A minibinder against a Bradyrhizobium DUF551 domain-containing protein

The binder covers a largely hydrophobic surface of a DUF551 domain-containing protein from Bradyrhizobium. Strands and adjoining loops present phenylalanine, proline, valine and leucine side chains, bordered by a few polar residues and both ends of the target chain.

Target sequence: MPDTNWKPIKEAARGIGPMLLRVGSSTDDPFFVGYQDPDSGRWFDQENREVTPQWFCLVPAFDGAAS

Starting binder sequence: SAREAISLLREVLRELGLDEGVSIEAVEAKEYTIARFSFRHKGGVYRFLVLFTRDGRVSLMALSSIPDVPEVRRRLLRRIRIVVRRWRRQ

Backbone model:
């Protein structure tokens, strides 16, 4: 059931940790794992390069045991 | 799928010799599969989050701050992309 549910980036609370980010508004725009620095509020991608995302989506819960 | 992601990551870790203390959890969603995995290496625990999108892109983020994590991440990402391409040819 964990579908993508993209919300405006301003709704992201600080301290969430890793999440999915999208820079563009098009449904075809690529998304990636990224994070917000809780101290500065700046956003970064998986290469630790600063990005200005417009949308975010929370990572779904992991329920399984380690394999 | 989540099952395929787990199998792929096990293969990647085995090929790189990073197959000690492995833990892998994956979730499949409509537009992507995401996995959280870890393993023991050089006396530390290395943790990663990896996103696989339907169009074949891979996004890999380190969750540990061990000094050589950037190098380990680069090796992992390169190998993951190789194995993804290998699997897609079949």
């Amino acid at each position: 059931m964990p579908d993508t549910n993209w919300k405006p980036i301003k709704e992201a609370a600080r301290g969430i940790g890793p999440m999915l980010l999208r820079v563009g508004s098009s449904t075809d725009d690529p998304f990636f794992v990224g994070y917000q620095d809780p101290d500065s509020g700046r956003w970064f991608d998986q290469e630790n390069r600063e990005v200005t995302p417009q949308w975010f989506c929370l990572v779904p819960a992991f329920d399984g045991a380690a394999s | 799928s989540a099952r395929e992601a787990i199998s792929l990551l096990r293969e990647v870790l085995r090929e790189l010799g990073l197959d000690e203390g492995v833990s892998i959890e994956a979730v499949e969603a409509k537009e992507y599969t995401i996995a959280r995995f870890s393993f023991r290496h050089k006396g530390g625990v290395y943790r990663f989050l990896v996103l696989f999108t339907r169009d074949g892109r891979v996004s890999l983020m380190a969750l540990s701050s061990i000094p050589d994590v950037p190098e380990v991440r680069r090796r992992l990402l390169r190998r993951i992309r190789i194995v993804v391409r290998r699997w897609r040819r079949q």

The 90-residue binder lays its strands across this surface. Its Tyr32, Leu51 and Thr53 gather around target Phe31, while its Val27, Ile34, Arg36 and Leu49 surround target Phe62. All structures and binding outcomes here are computational predictions, not measurements. Each candidate is made from, and compared with, the best design so far, called the incumbent; substitutions always refer to the binder.

Candidate 1 carries Leu63Val, and predicted affinity is essentially unchanged. The loop leucine only grazes target Pro18, and the shorter valine makes no lasting contact, so little appears to be at stake. The starting design remains the incumbent.

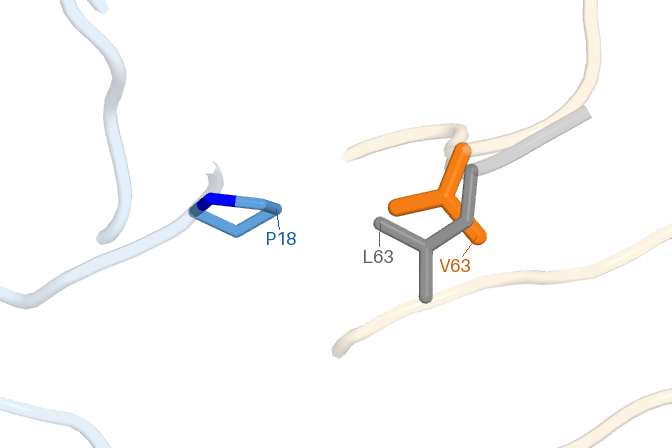
Leu63Val beside target Pro18, with the old side chain in gray, the new one in orange and the target in blue. These views use one predicted model apiece and draw its polar contacts as dashes; the text goes by what most predictions agree on, which may be fewer bonds.

Candidate 2 combines Tyr32Phe with Ser59Tyr and is a far poorer predicted binder. In the incumbent, Tyr32 on strand 2 rests against target Leu20, Phe31 and Pro60, while Ser59 on strand 4 meets target Phe32 and hydrogen-bonds to the Val33 backbone. The candidate cannot be placed reliably on the target. Tyrosine may be too large for the serine's close approach, but this pair does not separate the two changes.

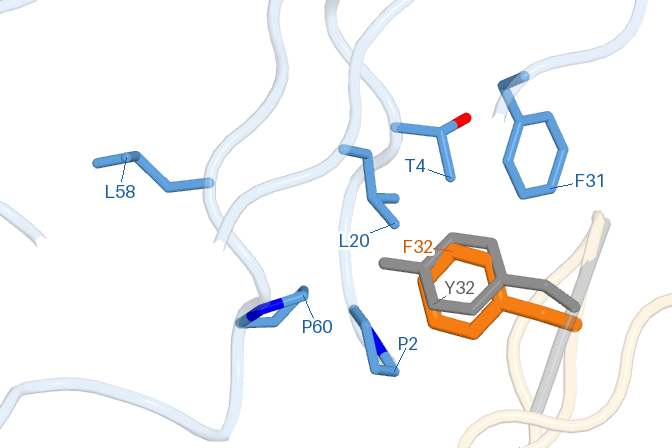
Tyr32Phe among target Thr4, Leu20, Phe31 and Pro60.

With Ile24Phe and Glu25Ile, candidate 3 comes out behind in the prediction. On strand 1, position 24 loses its faint contact with target Ala66 and Ser67, and position 25 keeps target Phe62 but loses Gly64. Binder Arg57 gains a hydrogen bond to the target Phe31 backbone, which apparently does not offset the reduced contact with the target's C-terminal tail.

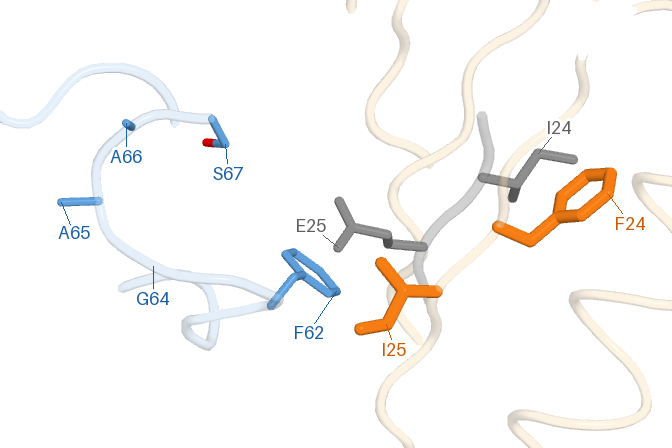
Ile24Phe and Glu25Ile alongside target Phe62 and Gly64 through Ser67.

Candidate 4 introduces Lys30Arg and Arg57Tyr and draws about level in the prediction. The loop lysine lies against target Asp3, whereas arginine only skims Met1 and Asp3. On strand 4, Tyr57 preserves the contact with target Pro30 and adds a hydrogen bond to Gln46. The effects may be small or may cancel, and neither substitution is kept.

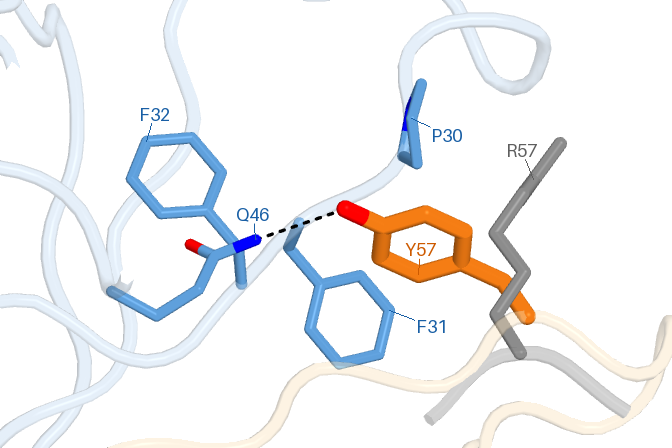
Arg57Tyr near target Pro30, Phe31, Phe32 and Gln46.

Candidate 5 carries Glu4Asp and Ala29Met, and the modelled interface improves. Position 4, in helix 1, has no persistent target contact with either side chain. The loop residue Ala29 meets only target Pro2, while methionine reaches both Pro2 and Pro60. A flexible, nonpolar side chain bridging two proline rings is the likelier source of the gain, although it is not tested alone. Both substitutions pass into the new incumbent.

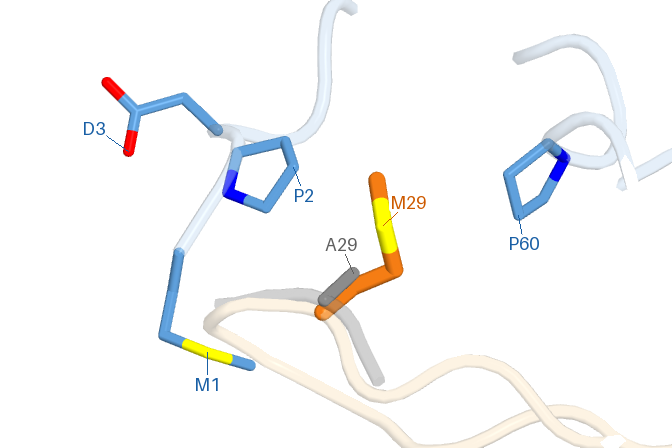
Ala29Met with target Met1, Pro2, Asp3 and Pro60.

In candidate 6, Ile24Asn accompanies Thr53Trp, and predicted affinity falls sharply. The incumbent's Ile24 forms a main-chain hydrogen bond with target Ser67, and its Thr53, on strand 3, sits against target Phe31. No dependable complex emerges for the candidate. Tryptophan could crowd the phenylalanine, or asparagine could unsettle strand 1.

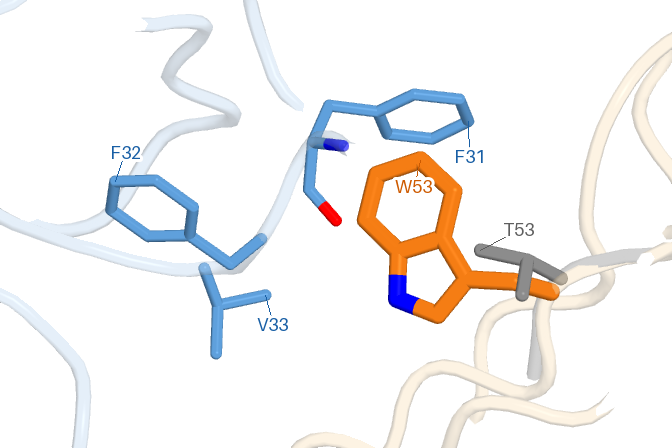
Thr53Trp overlaid on the earlier design's pose, near target Phe31, Phe32 and Val33.

Candidate 7 pairs Lys30Arg with Gly44Arg, leaving predicted affinity about where it was. Lys30 now forms a salt bridge with target Asp3, which arginine gives up, and position 44 stays clear of the target. Binder Met29 also loses target Pro2, and binder Glu31 approaches the like-charged Asp3. These seemingly unfavorable changes do not explain the tie, and the incumbent stands.

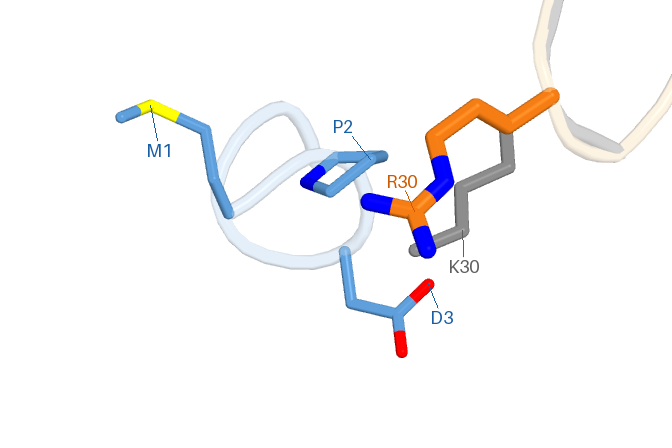
Lys30Arg beside target Met1, Pro2 and Asp3.

Leu49Val and Leu60His together put candidate 8 far behind in the prediction. Leu49, on strand 3, spans target Val33 and Phe62, whereas Leu60, on strand 4, only brushes target Val33 and Gln46. The candidate's own contacts are too uncertain to read. Valine may fall short of the hydrophobic patch, and a polar histidine may disturb the binder's own packing.

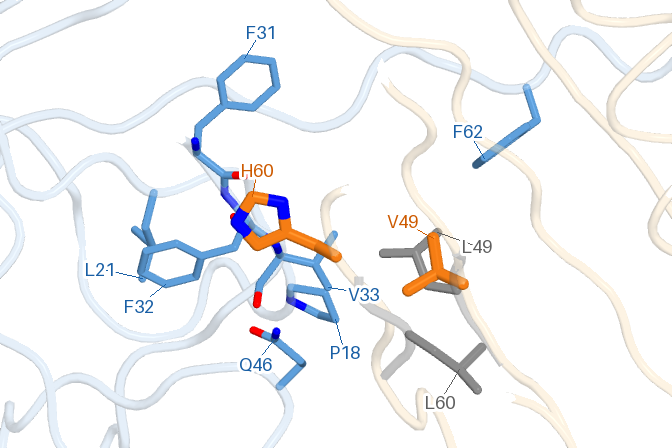
Leu49Val and Leu60His overlaid on the earlier design's pose, with target Val33, Gln46 and Phe62.

Candidate 9 contains Glu31Ser and Arg73Lys, and the modelled interface deteriorates severely. The incumbent's loop residue Glu31 has only marginal contact with target Arg22 and Phe31, while Arg73 in helix 2 forms a salt bridge with target Glu47. The candidate has no well-defined binding position. Lysine keeps the charge but lacks arginine's reach and broad hydrogen-bonding group, and serine removes a charge near target Arg22; either could matter.

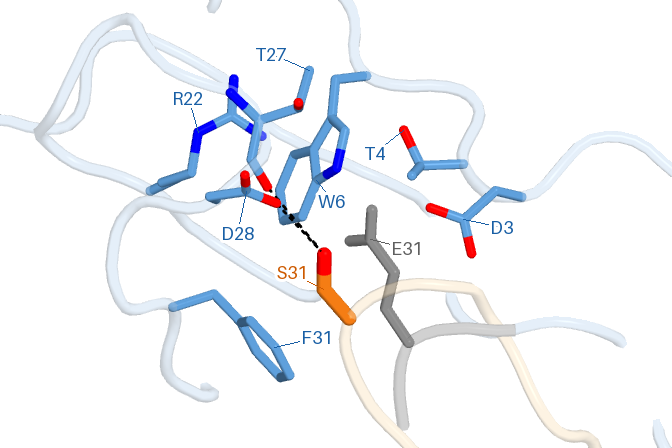
Glu31Ser among target Asp3, Trp6, Arg22 and Phe31.

Candidate 10, with Val27Phe and Ala35Tyr, is a much poorer predicted binder. Val27 on strand 1 fits against target Pro60 and Phe62, and Ala35 on strand 2 just reaches Phe62. With both enlarged to aromatic residues, no reliable arrangement is found, plausibly because the rings overfill the interface or the binder's interior.

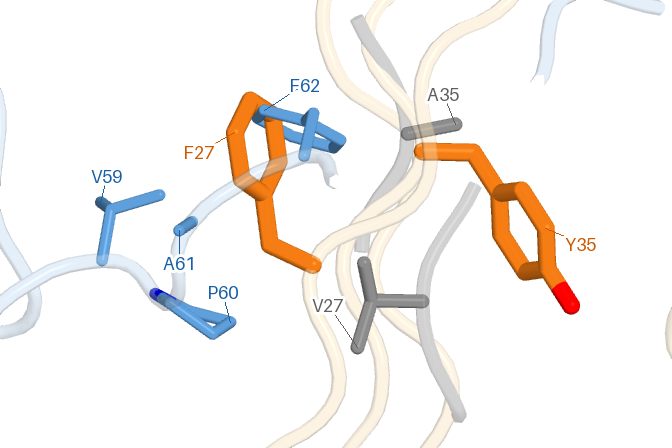
Val27Phe and Ala35Tyr overlaid on the earlier design's pose, beside target Val59 through Phe62.

Candidate 11 joins Glu31Gln to Arg36Met, and predicted affinity falls steeply. Beforehand, Glu31 lies at the fringe of target Arg22 and Phe31, and Arg36 on strand 2 leans on target Phe62; afterwards, the binder's placement is uncertain. Both substitutions remove a charge, and their effects cannot be told apart here.

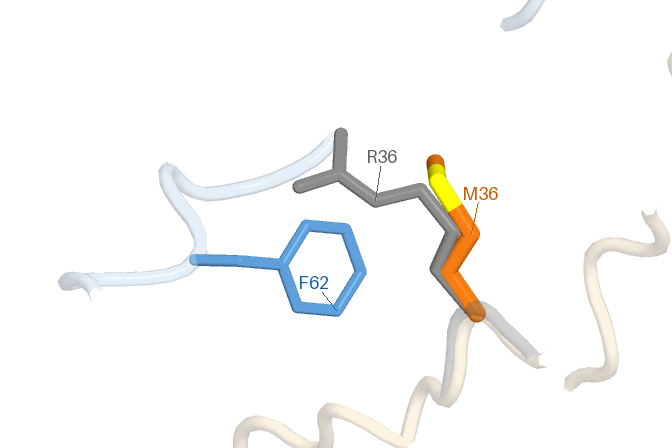
Arg36Met overlaid on the earlier design's pose, next to target Phe62.

Candidate 12 carries Arg36Ile alone and comes out far behind in the prediction. Replacing the arginine that lies against target Phe62 is enough to leave no credible complex. Arginine can lay its long chain and flat, charged tip against an aromatic ring. The results with isoleucine and, less directly, methionine suggest that hydrophobicity alone cannot replace it.

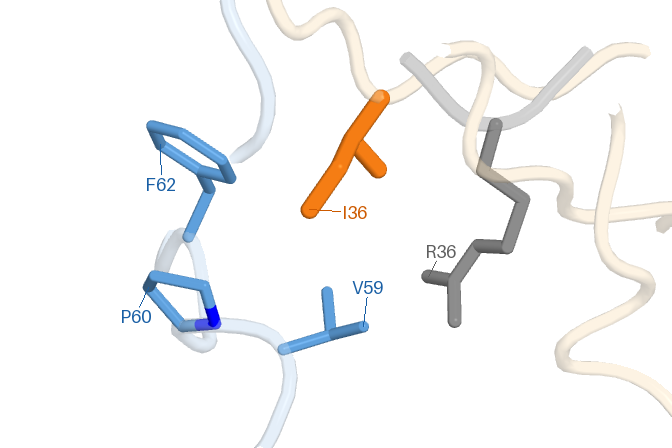
Arg36Ile with target Val59, Pro60 and Phe62.

With Ser59Tyr and Arg73Glu in candidate 13, the modelled interface deteriorates greatly. The incumbent's Ser59 hydrogen-bonds to the target Val33 backbone, and its Arg73 pairs with target Glu47. The new contacts cannot be assigned, but tyrosine would add bulk at a close approach, and glutamate would face a like charge.

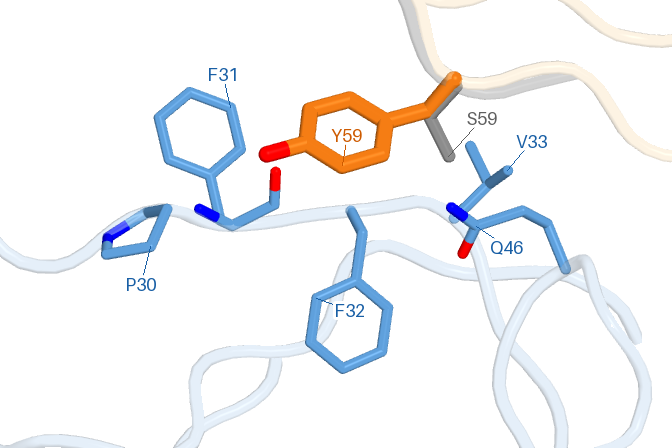
Ser59Tyr overlaid on the earlier design's pose, near target Phe32, Val33 and Gln46.

Candidate 14 carries Glu25Gln alone, and predicted affinity rises. Glutamine keeps the contact with target Phe62 and adds a hydrogen bond to its backbone, while neighboring binder Ala26 gains a main-chain hydrogen bond with target Ala66. Unlike glutamate or the isoleucine tried earlier, the amide side chain can donate a hydrogen bond, which may help secure the target's tail along strand 1. This candidate becomes the incumbent.

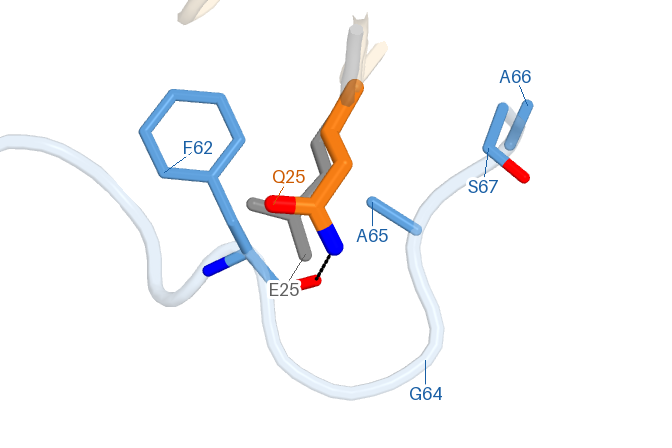
Glu25Gln alongside target Phe62 and Gly64 through Ser67.

Candidate 15 combines Met29Ala with His41Arg and is a poorer predicted binder. Alanine loses methionine's contacts with target Pro2 and Pro60, and position 41 engages the target in neither form. The hydrogen bonds from binder Gln25 and Ala26 also disappear, as does the contact of binder Ile6 with target Ala66. The pattern supports a role for Met29, though His41Arg may contribute.

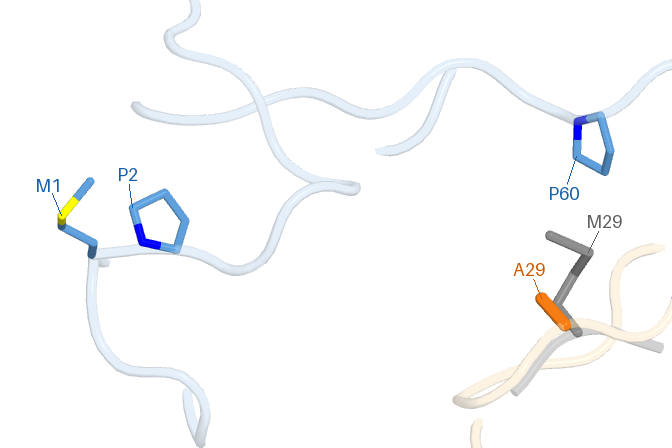
Met29Ala with target Met1, Pro2 and Pro60.

Glu20Leu and Lys30Arg, in candidate 16, make no appreciable difference to predicted affinity. Loop position 20 remains off the interface, and Arg30 lies against target Asp3, retaining the salt bridge made by lysine. Either positive side chain seems to serve, and the incumbent is unchanged.

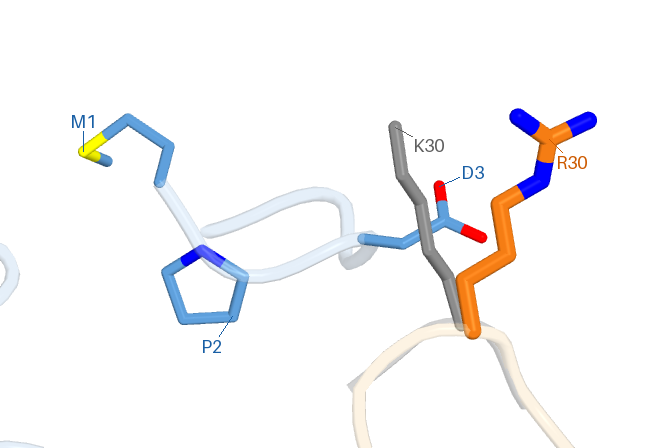
Lys30Arg near target Met1, Pro2 and Asp3.

Candidate 17 pairs Lys30Arg with Ile82Arg and roughly matches the incumbent in the prediction. Arg30 keeps the salt bridge with target Asp3 and adds a main-chain hydrogen bond with Pro2, while binder Glu31 gains a salt bridge with target Arg22. Position 82 in helix 2 makes no sustained contact before or after. The extra polar bonds may add little because water competes for them, and neither substitution is retained.

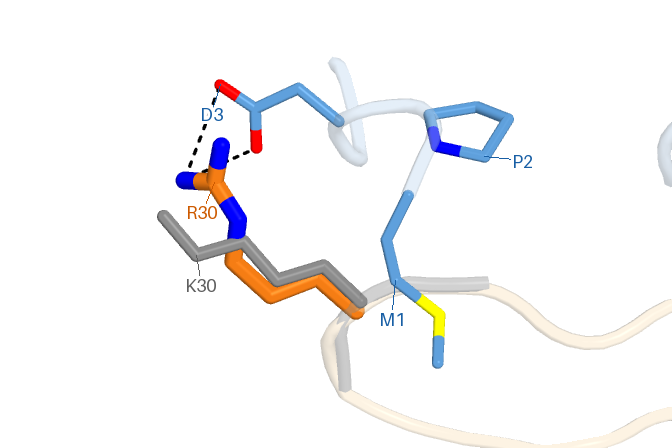
Lys30Arg with target Met1, Pro2 and Asp3.

Candidate 18 carries Met29Ala and Tyr32Phe, and the modelled interface deteriorates. Alanine only grazes target Met1, Pro2 and Thr4, while Phe32 keeps tyrosine's contacts with target Thr4, Leu20 and Phe31 and adds Pro60. Binder Glu31 gains a salt bridge with target Arg22, but binder Ile6 leaves the target's tail and Gln25 loses its hydrogen bond. Met29Ala, shared with candidate 15, is the likelier cause. Because the complex persists with Phe32, suspicion for candidate 2 falls mainly on Ser59Tyr.

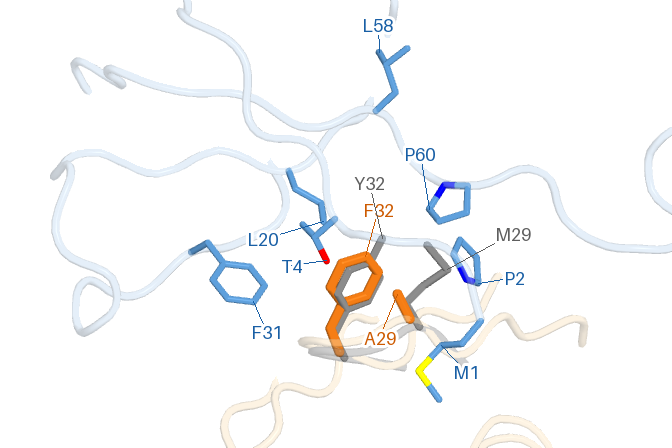
Met29Ala and Tyr32Phe among target Pro2, Thr4, Leu20, Phe31 and Pro60.

The best design overall is candidate 14, which carries Glu4Asp, Glu25Gln and Ala29Met. It is a far better predicted binder than the starting design, and its interface is modelled with confidence.

Final binder sequence: SARDAISLLREVLRELGLDEGVSIQAVEMKEYTIARFSFRHKGGVYRFLVLFTRDGRVSLMALSSIPDVPEVRRRLLRRIRIVVRRWRRQ

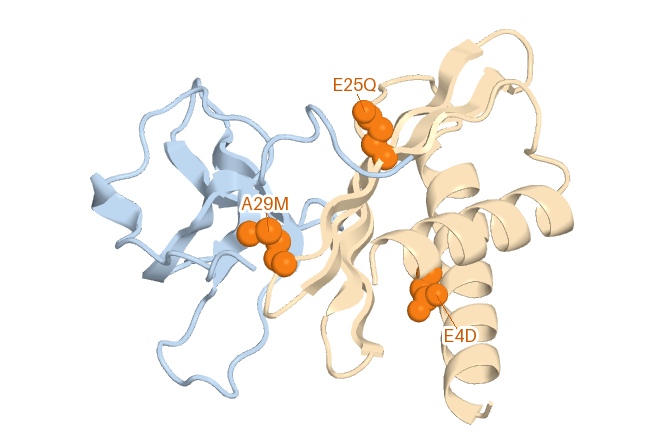
The final complex, with the target in pale blue, the binder in pale orange and side chains that differ from the start as orange spheres.

The predictions favor a closely fitting, mostly hydrophobic sheet against this target. Binder Val27, Ile34 and Leu49 cover the region around target Phe62; an aromatic residue at 32 joins Leu51 and Thr53 at target Phe31; and Met61 spans target Pro18 and Val33 through Tyr35. Of these, Ile34, Leu51 and Met61 are supported by contacts alone. The clearest preferences are for arginine at 36 and glutamine at 25, both beside target Phe62. Paired substitutions also point to a long nonpolar side chain at 29, a small hydrogen-bonding one at 59, and arginine at 73 opposite target Glu47, while position 30 accepts lysine or arginine.

The predictions disfavor a hydrophobic replacement for binder Arg36. With less certainty, because the changes come in pairs, they also disfavor large aromatic residues at 27, 35, 53 and 59, shorter side chains at 29 and 49, and a reversed charge at 73.